# A nanobody against a bacterial cupin

The target is a bacterial cupin domain-containing protein, possibly one domain of a longer chain. Its binding site combines loops, parts of several strands and an acidic helical turn near the C-terminus.

Target sequence: MESFVVKRNACSHHEIFPGVHIYTAAGEAMMLSLVEFDPGAVVESHSHPHEQVGLLLEGELTFTIGDHQETVQPGDMWRIPGGVVHSAVAGDQPVKALDVFHPIREDYL

Starting nanobody: QVQLQESGGGLVQAGGSLRLSCAVSGITFIKYNMYWYRQAPGKQRELVAIIGRRGRIEYADSAKGRFTISRDNTKNTVYLQMDNLKPEDTAVYYCNAQRLVRDYWGQGTQVTVSS

Predicted structure:
């Protein structure tokens, strides 16, 4: 029986871009990805079929989603449909964000 | 050098079947999620099916019940079995491999379904 609670040190960890770290755990249908950005770090432009929603926990993050660009503050949320190209740039302070994916991105485990 | 090579496309009458293959080289195949997409003339490319590195499968609504994705990790190959084909399935079908920041595409194979 797998644990219902996934402790921080049991999460899967990847550095997906320089200075961008993800810590992930998944249930059956949904995946949480805690994202930590060093100041100024960049998630380069990309897309995936997985729907992505999320919220900013700390710092400041500027998203480009399709042709729309917006800077988000802690408490702000995003929703990115599958297939939509997006990128993100951290401000001059460390950033923490939480993403949720459906379906599970198995390469993030 | 990474290569994704699709094959198995062609002309088929409505109601028929085709099996697409995508042979992959130049990557550690078992670490990648594999995808089939298609693009009809004048339309945006759309997802058809996903098979994840751990075997989780998802289908677009248009493919459910008619198409079956599978992978053979010993042959570094992903397949799309397409049954009960309809003229609406006419498109170029693309194989895609994705792992973290790595994203590779095949050149596509034409599937044409005549009425």
């Amino acid at each position: 029986m797998e644990s219902f609670v996934v402790k921080r040190n049991a999460c899967s960890h990847h550095e997906i871009f320089p200075g961008v770290h993800i810590y992930t755990a998944a249930g059956e249908a949904m995946m949480l990805s805690l994202v930590e950005f060093d100041p100024g770090a960049v998630v380069e432009s990309h897309s995936h079929p997985h729907e992505q929603v999320g919220l900013l926990l700390e710092g400041e993050l500027t998203f480009t989603i399709g042709d729309h660009q917006e800077t988000v503050q802690p408490g702000d949320m995003w929703r990115i449909p599958g297939g939509v190209v997006h990128s993100a740039v951290a401000g001059d302070q460390p950033v923490k964000a939480l993403d949720v994916f459906h379906p599970i991105r198995e390469d993030y485990l | 050098q990474v290569q994704l090579q699709e094959s198995g496309g062609g002309l088929v009458q409505a109601g028929g079947s085709l099996r697409l293959s995508c042979a992959v080289s130049g990557i550690t195949f078992i670490k990648y999620n594999m995808y089939w997409y298609r693009q009809a003339p004048g339309k945006q490319r759309e997802l058809v099916a996903i098979i994840g590195r751990r075997g989780r499968i998802e289908y677009a609504d248009s493919a459910k019940g008619r198409f079956t994705i599978s992978r053979d990790n010993t042959k570094n190959t992903v397949y799309l079995q397409m049954d009960n084909l309809k003229p609406e399935d006419t498109a170029v079908y693309y194989c895609n491999a994705q792992r973290l920041v790595r994203d590779y595409w095949g050149q596509g194979t034409q599937v044409t379904v005549s009425s």

All structures and binding outcomes here come from computation, and none from experiment. Numbering is sequential along each chain, not an antibody scheme. Each round makes replacements in the nanobody and compares the result with the parent sequence, the best design so far.

## Round 1: R56→T

Suppose we swap in R56→T. Is that an upgrade for binding?

Prediction: No, a large downgrade. In CDR2, R56 hydrogen-bonds to the backbone of target E28, rests against target I104 and bonds through its own backbone to target E106. Threonine probably lacks the reach, and the variant finds no reliable placement.

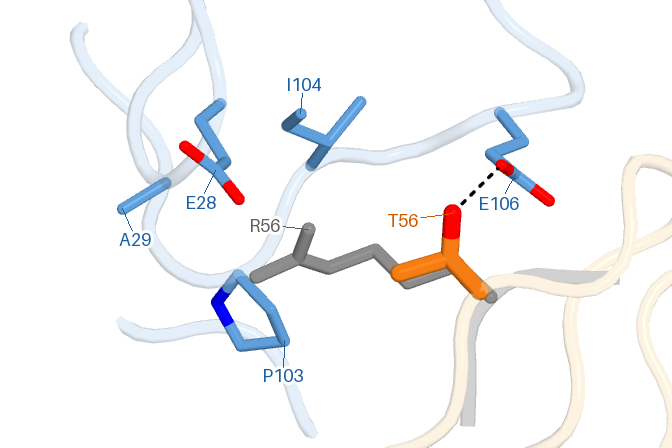
R56→T near target E28, I104 and E106, with the old side chain gray, the new one orange and target residues blue. In every panel, a dashed line is a polar contact in that particular model; the text counts only contacts that most of the models share.

## Round 2: G52→K

Is G52→K favourable or unfavourable for binding?

Prediction: Strongly unfavourable. This CDR2 glycine only grazes target E106. Lysine might seem a good partner for that acid, but no dependable complex emerges, suggesting there is no room for it.

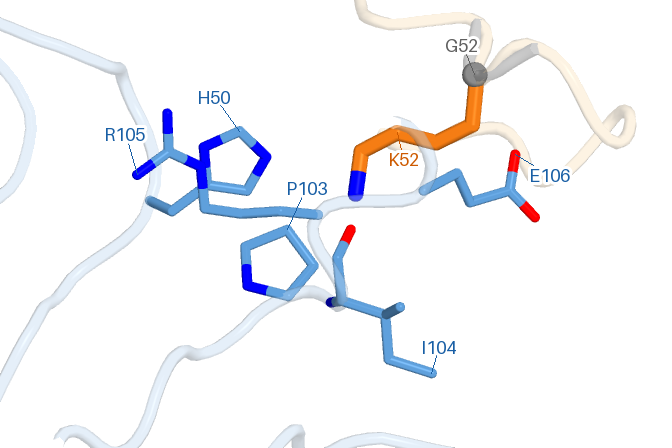
G52→K overlaid on the parent's pose, near target R105 and E106.

## Round 3: I57→T

Before we order I57→T, does it hurt binding?

Prediction: No, it is essentially neutral. Neither side chain at this CDR2 position keeps a lasting contact with the target. The parent sequence stays.

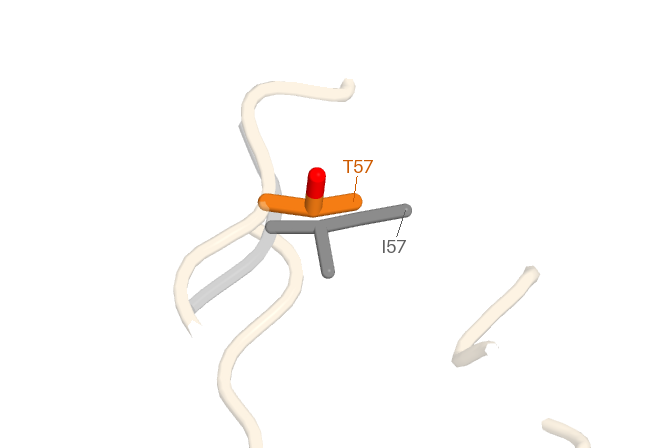
I57→T, with no target residue close enough to draw.

## Round 4: Y35→L + R53→Y + R54→M + V101→I

Does this set bind better than, worse than or the same as the parent sequence?

Prediction: Much worse. Y35 in CDR1 lies against target P49 and H50, and V101 in CDR3 against target I16 and F17. The CDR2 arginines bond through their backbones to target E106. The variant's placement is uncertain, and no single replacement can be blamed.

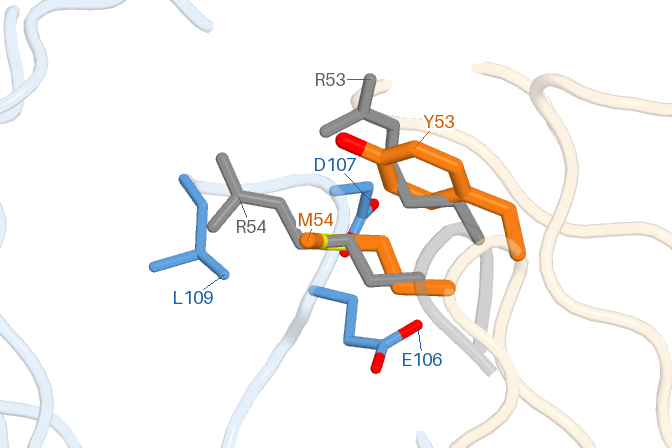
R53→Y and R54→M near target E106, D107 and L109.

## Round 5: R56→S

R56→S: keep or toss?

Prediction: Toss; binding worsens sharply. Like threonine, serine at this CDR2 position yields no trustworthy complex. A short hydroxyl side chain apparently cannot bridge target E28 and I104 as arginine does.

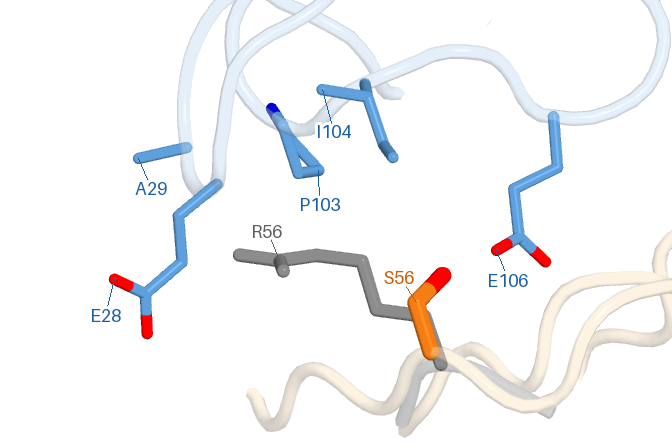
R56→S near target E28, I104 and E106.

## Round 6: Y35→R

What happens to affinity with Y35→R?

Prediction: It falls steeply. The CDR1 tyrosine offers a flat face to the rings of target P49 and H50. Flexible, charged arginine is probably a poor substitute, and the docking becomes unreliable.

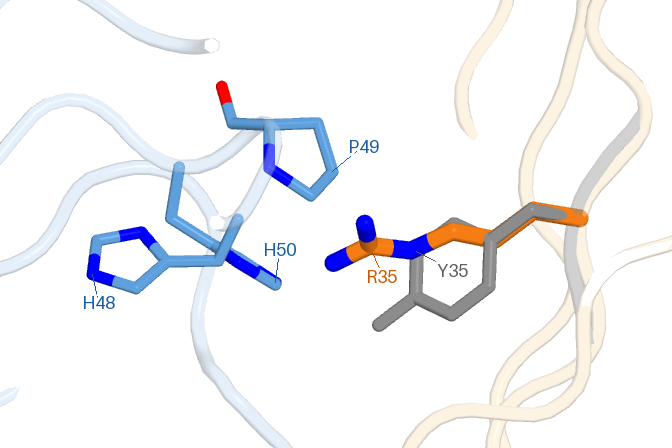
Y35→R overlaid on the parent's pose, near target P49 and H50.

## Round 7: N33→D

Would swapping in N33→D upgrade binding?

Prediction: Yes, an upgrade. In CDR1, N33 hydrogen-bonds to target D107, whereas aspartate bonds to the backbone of both E106 and D107. Backbone NH groups suit a carboxylate, which may outweigh repulsion from these acids and the loss of binder Q98's bond to the target S47 backbone. D33 joins the parent sequence.

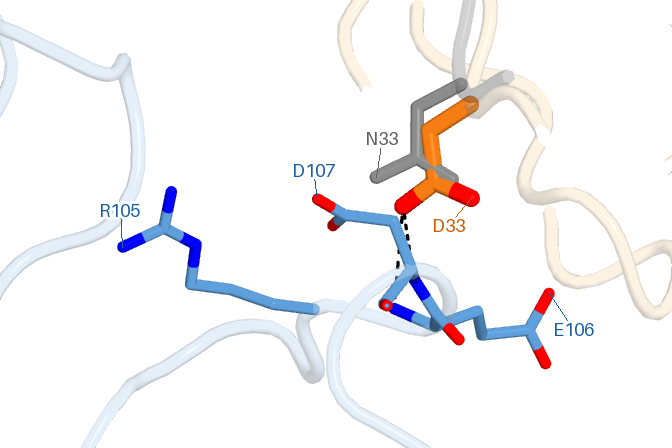
N33→D beside target R105, E106 and D107.

## Round 8: G52→S

Is G52→S favourable for binding, or unfavourable?

Prediction: Very unfavourable. Even a small side chain beside target E106 leaves the complex ill-defined. Together with lysine, this suggests that CDR2 needs glycine's tiny size or backbone freedom here.

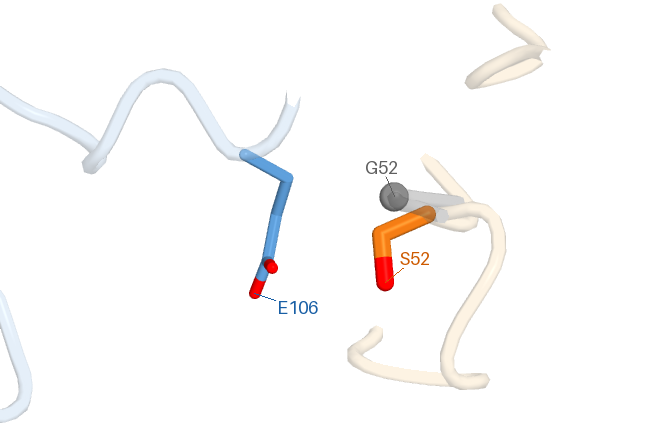
G52→S beside target E106.

## Round 9: Y35→W + G55→A + R99→P + L100→S

Do these replacements hurt binding?

Prediction: Yes, badly. Besides Y35, they alter G55 in CDR2, whose backbone bonds to target E106, and two CDR3 residues: R99 skims target D107, while L100 nestles against target H14, I16 and Y108. No convincing arrangement remains, and the causes cannot be separated.

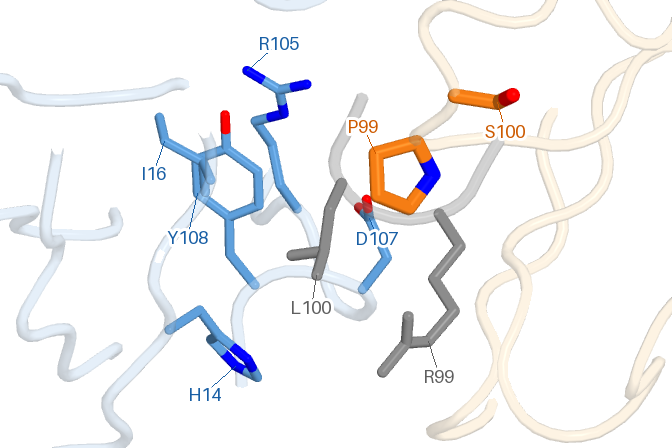
L100→S and R99→P overlaid on the parent's pose, near target H14, I16, D107 and Y108.

## Round 10: D33→N + Y35→H + G55→P + R56→T

Is binding better, worse or the same with this combination?

Prediction: Far worse, with no settled docking. These CDR1 and CDR2 changes undo round 7 and include R56→T, already damaging alone. Proline also lacks the backbone NH that G55 can offer target E106.

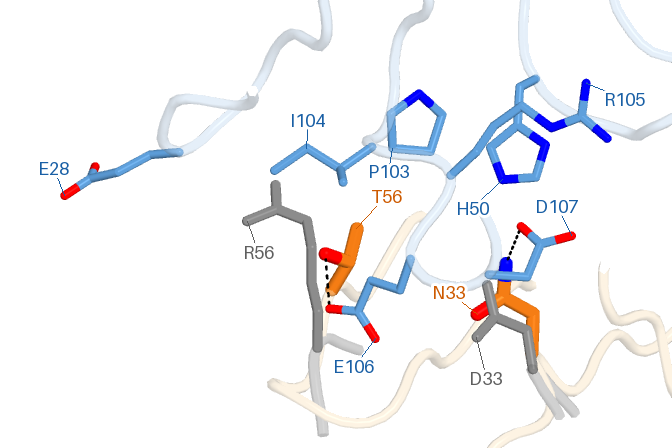
R56→T and D33→N near target E28, I104, E106 and D107.

## Round 11: Y35→R + G52→R + R53→D + R56→P

Keep these or toss them?

Prediction: Toss; binding deteriorates greatly. No credible complex forms. Y35→R is harmful alone, and the CDR2 changes plausibly crowd target E106, bring an acid near it and remove R56's link to target E28.

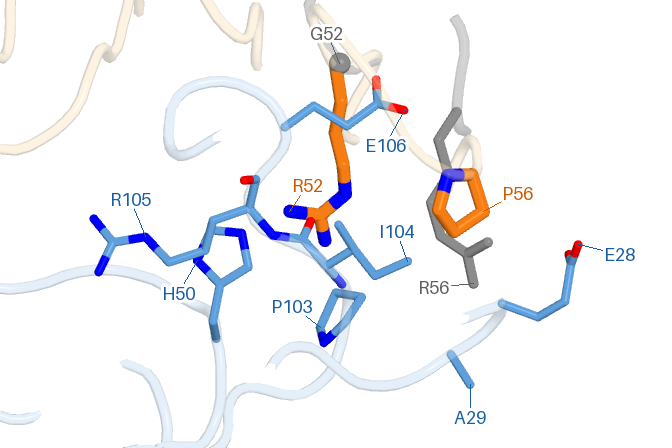
R56→P and G52→R overlaid on the parent's pose, near target E28, I104 and E106.

## Round 12: L100→N

How does affinity respond to L100→N?

Prediction: It drops sharply. This CDR3 leucine covers target H14, I16 and Y108 while its backbone bonds to target D107. Asparagine is similar in size but polar, so the loss of a reliable fit points to a need for hydrophobic contact.

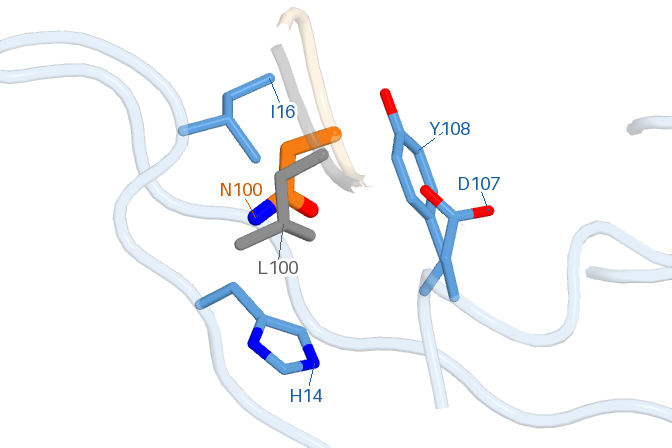
L100→N overlaid on the parent's pose, near target H14, I16 and Y108.

## Round 13: D33→T + G55→V + L100→R + V101→T

Suppose we make all these swaps. An upgrade?

Prediction: No, a severe downgrade, leaving the placement in doubt. CDR1 loses its carboxylate, CDR2 gains bulk near target E106, and CDR3 turns polar against target I16 and F17. Any of these could contribute.

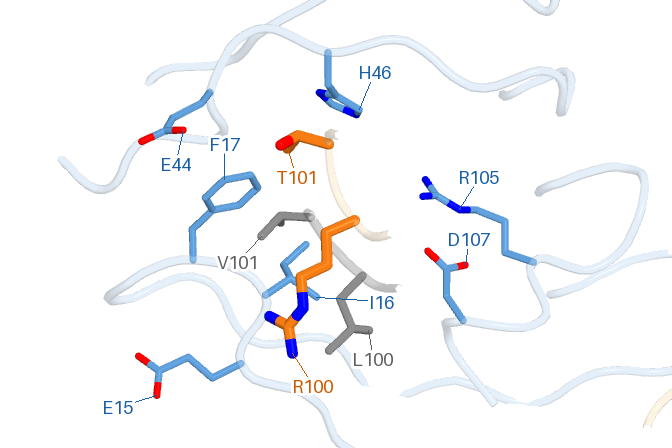
L100→R and V101→T near target I16, F17 and D107.

## Round 14: I50→V

Is I50→V favourable or unfavourable?

Prediction: Strongly unfavourable for binding. I50 in CDR2 only brushes target P49, H50 and P103, yet trimming one methyl group leaves no dependable docking. The contacts do not explain so large an effect.

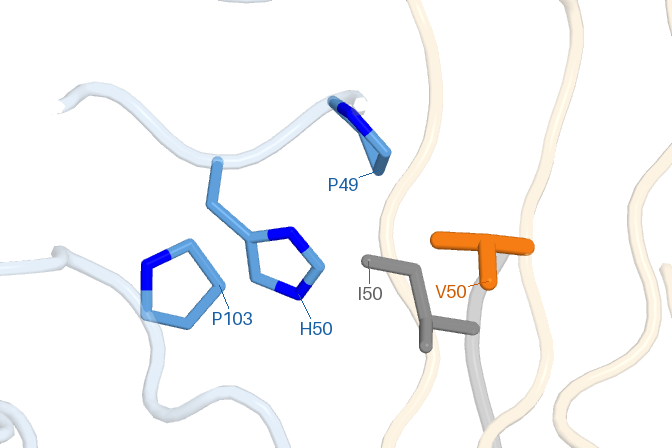
I50→V near target P49, H50 and P103.

## Round 15: D33→Y

Would ordering D33→Y cost us binding?

Prediction: Yes, a great deal. The CDR1 aspartate fits against the backbone of target E106 and D107. Tyrosine is probably too bulky for a spot that accepts asparagine and aspartate, and the complex becomes uncertain.

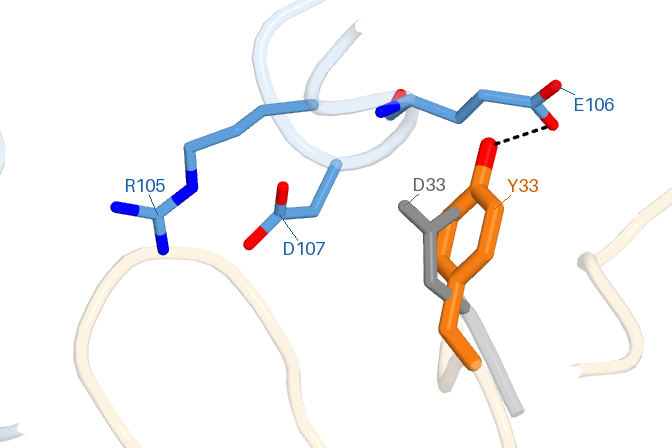
D33→Y beside target R105, E106 and D107.

## Round 16: E58→Y

Does E58→Y bind better than the parent sequence, worse or the same?

Prediction: Better. Both side chains at this CDR2 position lean on target P103, but an aromatic ring likely suits proline better than an acid does. Binder R53 also gains a hydrogen bond to the target E106 backbone, and binder Q98 one to target R105. Y58 carries forward.

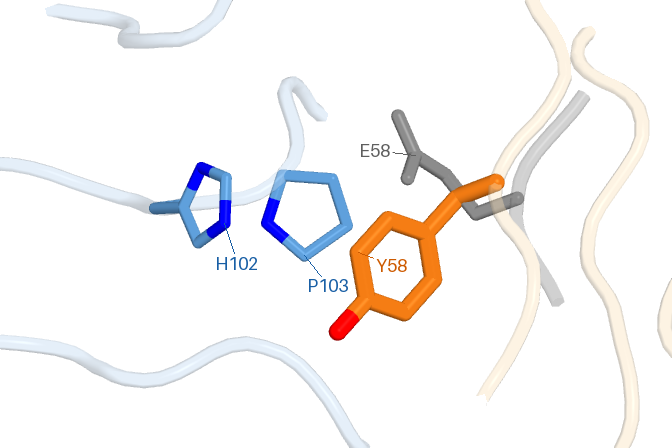
E58→Y near target H102 and P103.

## Round 17: R53→S + I57→T + Q98→M + R99→Y

Keep this set or toss it?

Prediction: Keep; binding improves. In CDR2, S53 preserves the hydrogen bonds to target E106 but gives up arginine's bond to the target L109 backbone, and T57 stays off the interface. In CDR3, M98 loses the bond to target R105, Y99 settles against target D107, which arginine only skimmed, and L100 gains contact with target I16. All four carry forward and the credit is shared, although I57→T alone looks neutral.

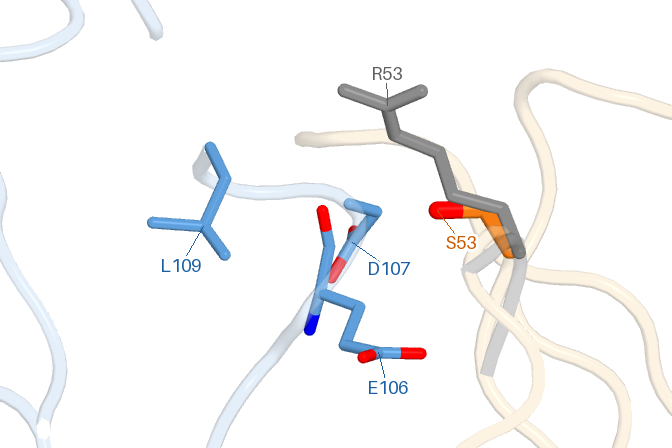
R53→S near target E106, D107 and L109.

## The resulting design

The best design carries N33→D + R53→S + I57→T + E58→Y + Q98→M + R99→Y. Its modelled interface is confident, and it is predicted to bind far better than the starting nanobody.

Final nanobody: QVQLQESGGGLVQAGGSLRLSCAVSGITFIKYDMYWYRQAPGKQRELVAIIGSRGRTYYADSAKGRFTISRDNTKNTVYLQMDNLKPEDTAVYYCNAMYLVRDYWGQGTQVTVSS

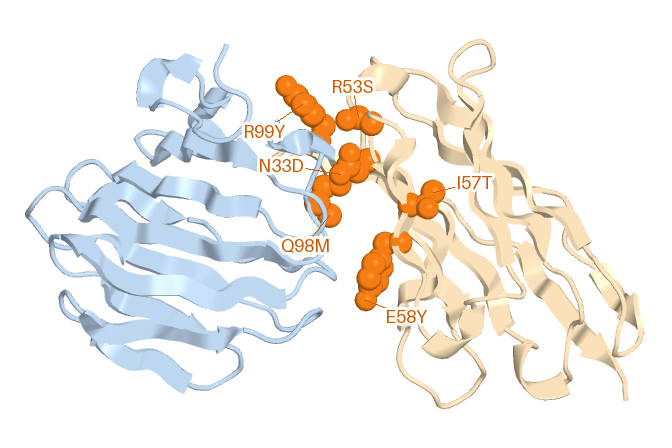
The whole complex, target pale blue and binder pale orange, with side chains that differ from the start as orange spheres.

## What this target wants

The predictions favor a binder that grips target E106 and D107 with hydrogen bonds, using the backbone of binder residues 53 to 56 and 100 and a compact aspartate at 33. They favor glycine at 52 and a long arginine at 56 that reaches target E28.

Around that polar centre, they favor ring-shaped or hydrophobic side chains: Y35 against target P49 and H50, Y58 against target P103, and L100 against target H14, I16 and Y108. Binder I50 is worth keeping, while 57 tolerates threonine. G55, V101, S53, M98 and Y99 belong to the best design, but their individual contributions are untested.

The changes to avoid, on these predictions, are a side chain at 52, a short one at 56, a bulky ring at 33, arginine at 35, valine at 50 and a polar residue at 100.